The target is the UPF0178 protein MJA45_10760 from Paenibacillaceae, possibly one domain of it.

Target sequence: MTNKVIVDADACPVKPEIVRTASAFGIEVWMVASFDHRLAPAEGVKVIQVDRSDQSVDLYIANRIGKGDILVTQDFGLATIGLAKQAVVLSNRGQVYTDRTINFLLENRHEQAKKRRGGKHTKGPRPFTDEDRQRFQQTLTKVLKVLQENLQV

Starting nanobody, numbered sequentially along the chain: QVQLVESGGGLVQAGGSLRLSCAASGRTSSLWAMGWFRQAPGKEREFVAAINWADDGTYYADSVKGRFTISRDNAKNTVYLQMNSLKPEDTAVYYCAASTRVNANIDSVEGYNYWGQGTQVTVSS

The predicted pose of the binder on its target:
Amino acid sequence: MTNKVIVDADACPVKPEIVRTASAFGIEVWMVASFDHRLAPAEGVKVIQVDRSDQSVDLYIANRIGKGDILVTQDFGLATIGLAKQAVVLSNRGQVYTDRTINFLLENRHEQAKKRRGGKHTKGPRPFTDEDRQRFQQTLTKVLKVLQENLQV
Amino acid sequence: QVQLVESGGGLVQAGGSLRLSCAASGRTSSLWAMGWFRQAPGKEREFVAAINWADDGTYYADSVKGRFTISRDNAKNTVYLQMNSLKPEDTAVYYCAASTRVNANIDSVEGYNYWGQGTQVTVSS
Repeated sequence: MTNKVIVDADACPVKPEIVRTASAFGIEVWMVASFDHRLAPAEGVKVIQVDRSDQSVDLYIANRIGKGDILVTQDFGLATIGLAKQAVVLSNRGQVYTDRTINFLLENRHEQAKKRRGGKHTKGPRPFTDEDRQRFQQTLTKVLKVLQENLQV
Repeated sequence: QVQLVESGGGLVQAGGSLRLSCAASGRTSSLWAMGWFRQAPGKEREFVAAINWADDGTYYADSVKGRFTISRDNAKNTVYLQMNSLKPEDTAVYYCAASTRVNANIDSVEGYNYWGQGTQVTVSS
């Protein structure tokens, strides 16, 4: 199988869940990180270090991601690229990105920034919890199962 | 193969409520999404609501947002459509649909490859 999980790794809190889950399916993990983040090598994990530029990460992933791959990211621009390449795109909290999801999140981020510039009080993102880790692992497992079933046509 | 069995349709007065159910059976480990479409006489089948099987994300047509709620029972592979504040324009045959295609367009007919027989919902004024 040539499918892989590509991770935007600099701010990803679920790296252990990704590696464990992908290993159970025999799927390689590509951890794409800036030079400021040091990731330990592991079996089934390919570490790719790139310049800090968002364009460097986007270019690396855009040239290598495709149908049947999974992208894990919080970056909406990168998520859009992954969807255009027919990958499944997941957030760190286990949500599956779609065009509708990305549009909603961009509007919400824009509105929160306007409120903060106007001095208005806004709520920040909720803390990352063990329940979020479990949800992410469950979502990744379900996605890998569906991808595996589709390959067995 | 996935088989879909719908229930819960009927006649109701405007402002009333109905709950539709759809049970999926067969190769349900391959499910990507389940949802509801509807078709009124002389019109094309249109999207109502859907739920992604991987992350439980829900999606609604603009015409039903705030009135309809889609949900699922993981143990039974069953999807529900709770329809509140029903209007005469909600009158239609409601079809349960399922997709086994990764990244299928969740709000279009072409994204779904399994369909139920449909259940009639009639909303009187």

All structures and binding effects here are computed, so experiments might show something different.

## A54V+V102F

Binder A54 in CDR2 grazes target V96, T139, K142 and V143, while V102 in CDR3 packs against target V146 and L147. Does A54V+V102F make a better binder than the starting baseline?

No, it is predicted to bind worse. V54 rests on target K142, and F102 keeps L147 but trades V146 for G68 and V88. Binder N103 loses its hydrogen bond to the target A87 backbone, so the ring may be displacing its loop.

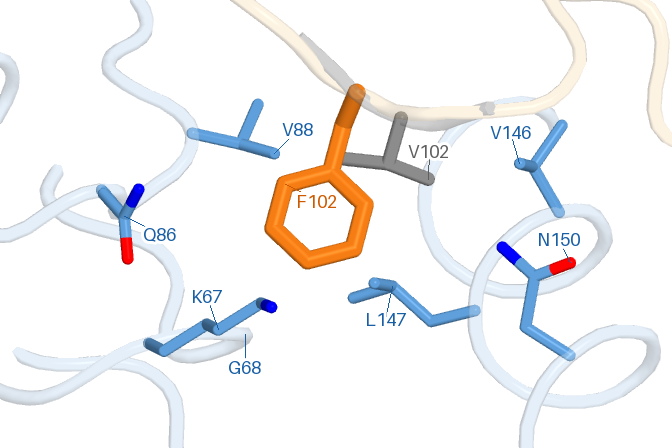
V102F near target V88, V146 and L147, with the old side chain gray, the new orange and the target blue. These views use one predicted model apiece and draw its polar contacts as dashes; the description keeps to bonds found in a majority of the models.

## N52H+R101P

Binder N52 in CDR2 brushes target V96, and binder R101 in CDR3 has no steady contact. What does N52H+R101P do to affinity?

Predicted affinity falls sharply, and no reliable pose emerges. Histidine may fit poorly beside V96, or proline may distort CDR3.

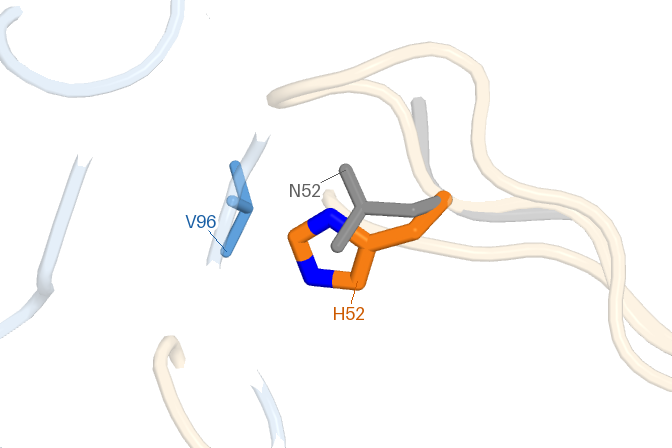
N52H beside target V96, overlaid on the baseline pose.

## S29K+D55H

Binder S29 in CDR1 hydrogen-bonds to target E149. D55 in CDR2 lies against target Q95 and V96 and bonds to the V96 backbone. Is S29K+D55H likely to harm binding?

Yes, the model expects weaker binding. The pose shifts, leaving H55 skimming target Q138 and T139, while K29 touches E149 without a salt bridge. Losing the backbone bond may unseat CDR2.

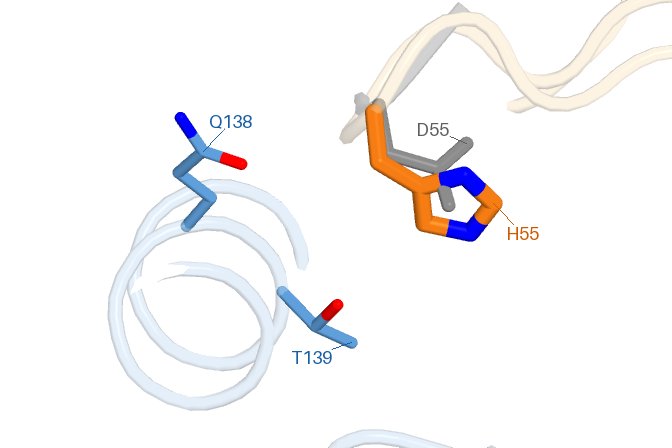
D55H near target Q138 and T139, with the old binder overlaid on the new pose.

## R27E+D107E

Binder R27 in CDR1 only grazes target E149, and D107 in CDR3 forms a salt bridge with target R100. Does R27E+D107E beat the baseline?

No, the two are predicted to be about equal, and the baseline stays. E27 makes no steady contact, while E107 keeps the bridge and also packs against R100. Preserving that charge pair probably keeps the effect small.

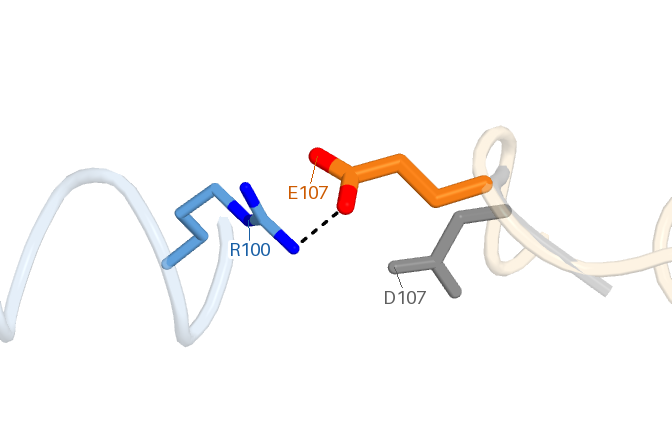
D107E beside target R100.

## S29R+N52F

Binder S29 bonds to target E149, and N52 lightly touches target V96. How does S29R+N52F affect affinity?

It lowers predicted affinity greatly, with no trustworthy pose. Both new side chains are much larger, so crowding at either site is plausible.

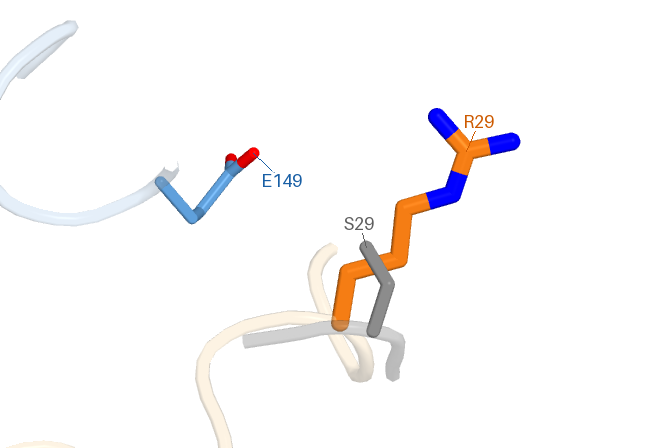
S29R near target E149.

## W53T+A54V

Binder W53 in CDR2 just reaches target K142, and A54 sits loosely by target V96, T139, K142 and V143. Would W53T+A54V hurt binding?

No, it is predicted to help, and this candidate becomes the baseline. T53 still only grazes K142, but V54 packs against both K142 and V143. With V102F and W53 present, the same valine packed only on K142, so a smaller neighbor may let it settle against the target helix.

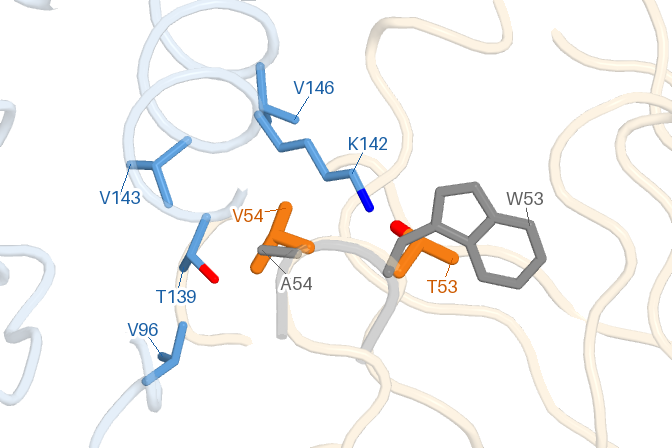
W53T+A54V near target K142, V143 and V146.

## R27T+V54D

In this baseline, binder R27 forms a salt bridge and a backbone hydrogen bond with target E149, and V54 lies against target K142 and V143. Is R27T+V54D the better binder?

No, it is predicted to be far worse, and the model cannot place it reliably. Burying a carboxylate against V143 is probably costly despite the nearby lysine, though the arginine is lost too.

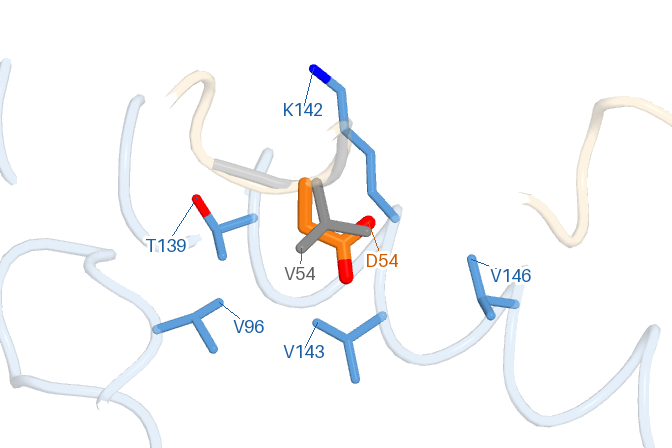
V54D near target K142 and V143, overlaid on the baseline pose.

## T100N+D107E

Binder T100 in CDR3 hydrogen-bonds through its backbone to target N150, and D107 packs and pairs with target R100. What happens to affinity with T100N+D107E?

Predicted affinity rises, and both changes join the baseline. The two positions keep their contacts, while binder S30 gives up packing on target E149 and gains a backbone bond to N150. That bond may explain the gain, but neither change is tested alone.

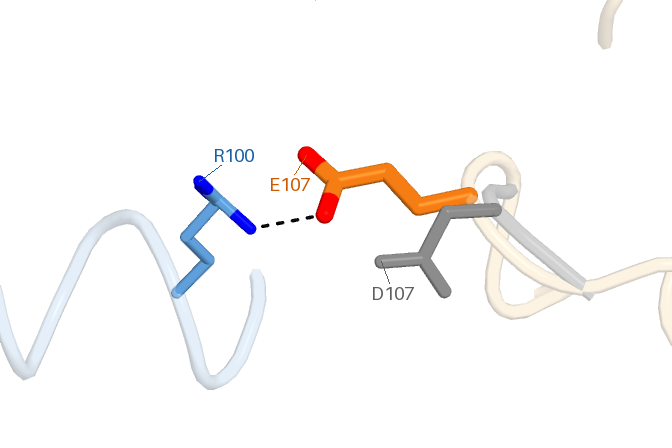
D107E against target R100.

## R27W+V102I

Binder R27 holds target E149 by charge and a backbone bond, and V102 rests on target L147. Is R27W+V102I likely to be harmful?

Yes, predicted binding weakens. I102 adds packing on target V146, but W27 merely brushes E149 and Q152. The bulky ring may suit this polar spot poorly.

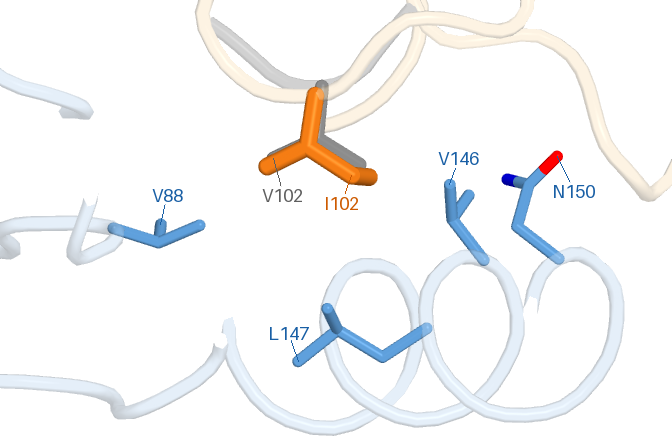
V102I near target V146 and L147.

## R27H+N103K

Binder R27 pairs with target E149, and N103 in CDR3 bonds to the target A87 backbone. Does R27H+N103K improve on the baseline?

No, it is expected to bind far worse. H27 hardly reaches E149, while K103 keeps the A87 bond and packs on Q86 and A87. Binder S30 loses its bond to target N150 and E107 its packing on target R100, suggesting a wider disturbance.

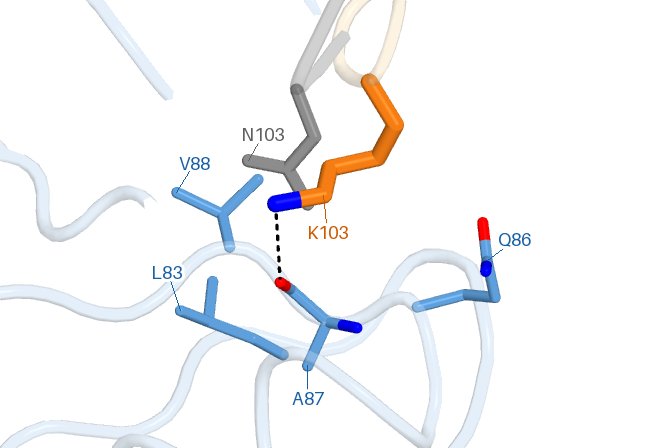
N103K near target Q86, A87 and V88.

## S30A+D55W

Binder S30 in CDR1 makes a backbone bond to target N150, and D55 touches target V96 and bonds to its backbone. Where does S30A+D55W take affinity?

Far down, in the prediction. A30 keeps its bond, and W55 packs on target V96 and T98 but loses the backbone bond. Binder W32 also leaves V96 and V54 leaves target V143, so the large ring probably disrupts neighboring contacts.

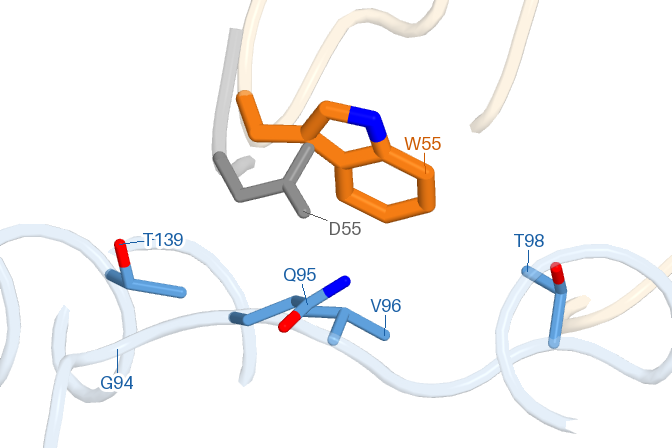
D55W near target Q95, V96 and T98.

## S29G+N52L

Binder S29 packs against and bonds to target E149, while N52 grazes target V96. Should S29G+N52L harm binding?

No, the model expects a benefit, and this becomes the baseline. G29 only skims the target, but L52 packs on V96. Binder R27 gains a bond to the target Q152 backbone, and Y59 meets target T101. Leucine may suit V96 better than the rings tried earlier, and glycine may let CDR1 adjust, but their effects cannot be separated.

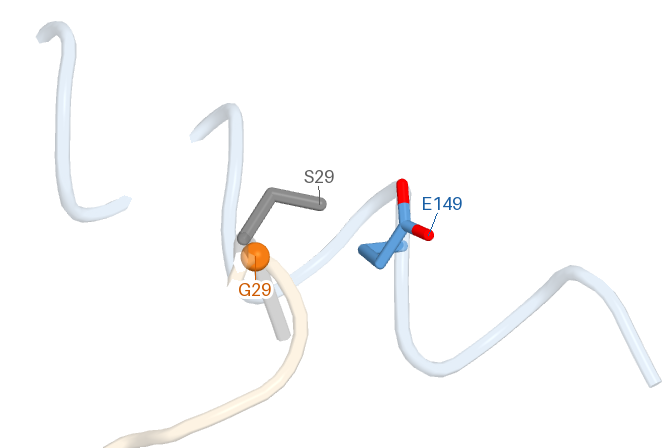
S29G beside target E149.

## D55F+N103R

Binder D55 and N103 bond to the backbones of target V96 and A87, respectively. Is D55F+N103R a stronger binder than the baseline?

No, it is predicted to be much weaker. R103 gains backbone bonding to target L83, broad packing and a salt bridge with D99. F55 packs on target Q95 and V96 without the backbone bond. Every replacement of D55 loses that bond, making it a likely cause, though a long residue at 103 may also cost.

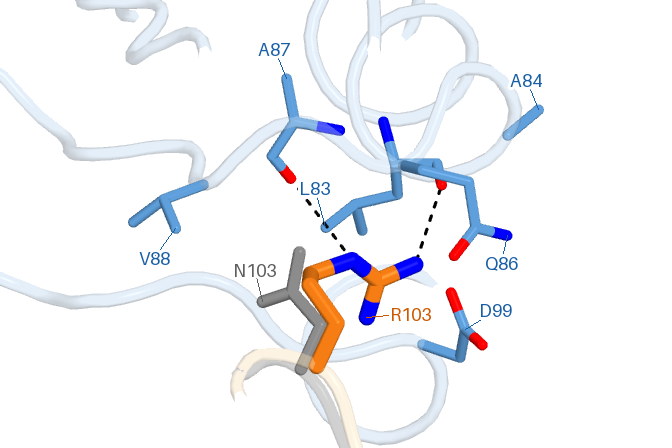
N103R among target L83, Q86, A87, V88 and D99.

## S30H+W32M

Binder S30 bonds through its backbone to target N150, and W32 in CDR1 covers target V88 and V96. What does S30H+W32M do to affinity?

Predicted affinity drops steeply. H30 touches target E149 and N150 without the bond, and M32 moves to V146. Methionine probably cannot span the two valines as the broad tryptophan ring does.

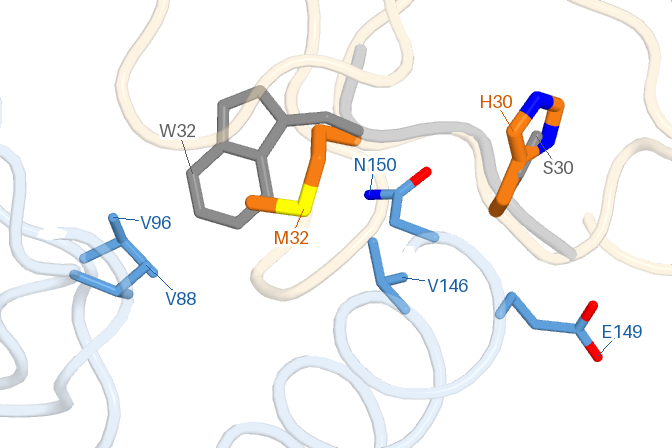
S30H+W32M near target V88, V96, V146, E149 and N150.

## T53W+V109P

Binder T53 brushes target K142 and V146, and V109 in CDR3 makes no steady contact. Is T53W+V109P likely to hurt?

Yes, modelled binding is worse. Neither new residue packs on the target, while binder R27 loses its bond to target Q152 and E107 its packing on target R100. The effect looks indirect, perhaps through loop shape.

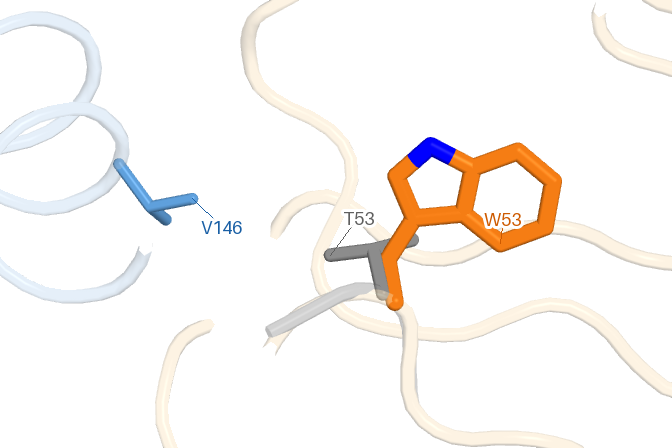
T53W near target V146.

## T53I+Y59K

Binder T53 grazes target K142 and V146, and Y59 in CDR2 rests on target T101. Does T53I+Y59K outdo the baseline?

No, it is predicted to bind worse. I53 hardly touches K142, and K59 finds no steady partner. Lost aromatic packing and a positive charge near target R100 are plausible reasons.

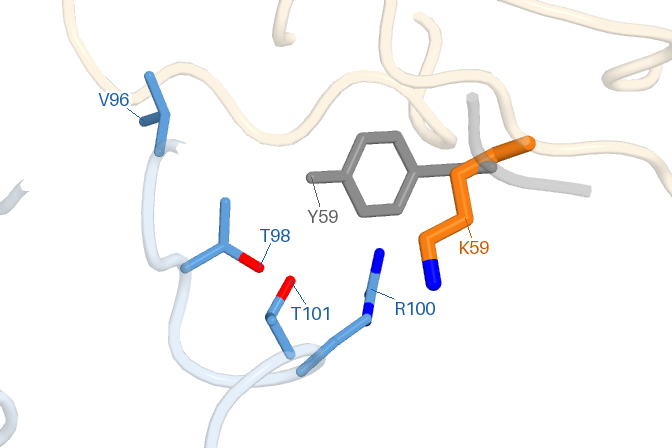
Y59K near target T98, R100 and T101.

## R27T+V102I

Binder R27 pairs with target E149 and bonds to the E149 and Q152 backbones, while V102 packs on target L147. How does affinity respond to R27T+V102I?

Predicted affinity is about unchanged, so the baseline stays. I102 keeps L147, and T27 has no steady contact. The arginine's bonds seem dispensable, which points to V54D as the main problem in R27T+V54D.

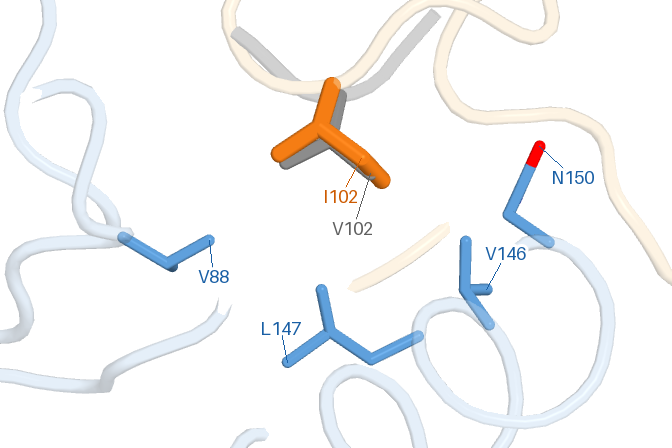
V102I beside target V146 and L147.

## What this target wants

The best design carries S29G+N52L+W53T+A54V+T100N+D107E. It has a confidently modelled interface and is predicted to bind far better than the start.

Final sequence: QVQLVESGGGLVQAGGSLRLSCAASGRTGSLWAMGWFRQAPGKEREFVAAILTVDDGTYYADSVKGRFTISRDNAKNTVYLQMNSLKPEDTAVYYCAASNRVNANIESVEGYNYWGQGTQVTVSS

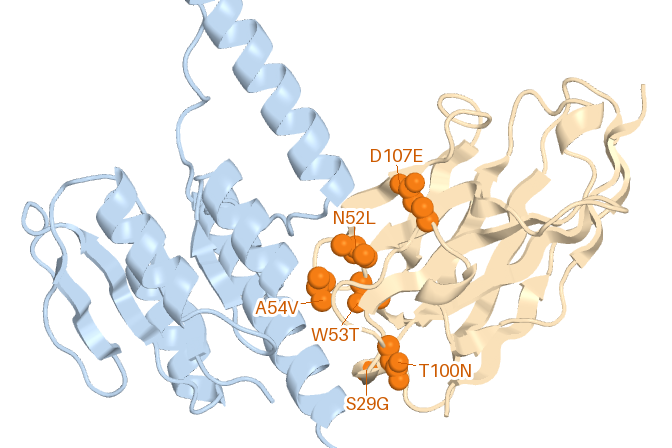
The final complex, with the target pale blue, the binder pale orange and changed side chains as orange spheres.

The predictions favor well-fitted hydrophobic contacts: binder W32 across target V88 and V96, L52 on V96, V54 on K142 and V143, Y59 on T101, and valine or isoleucine at 102 on L147. Small residues at binder 29 and 53 accompany the gains.

Around this packing, they favor compact polar residues, with binder D55 and N103 bonding to the target V96 and A87 backbones. The binder backbone at 30 and 100 holds target N150, and acidic E107 and framework D62 pair with target R100. Binder R27 reaches target E149, but threonine appears tolerated there.

Candidates with rings at binder 52, 55 or 102, an acid at 54, or long positive side chains at 29 or 103 all fare worse in the predictions. Since changes come in pairs, these are patterns to avoid rather than isolated effects.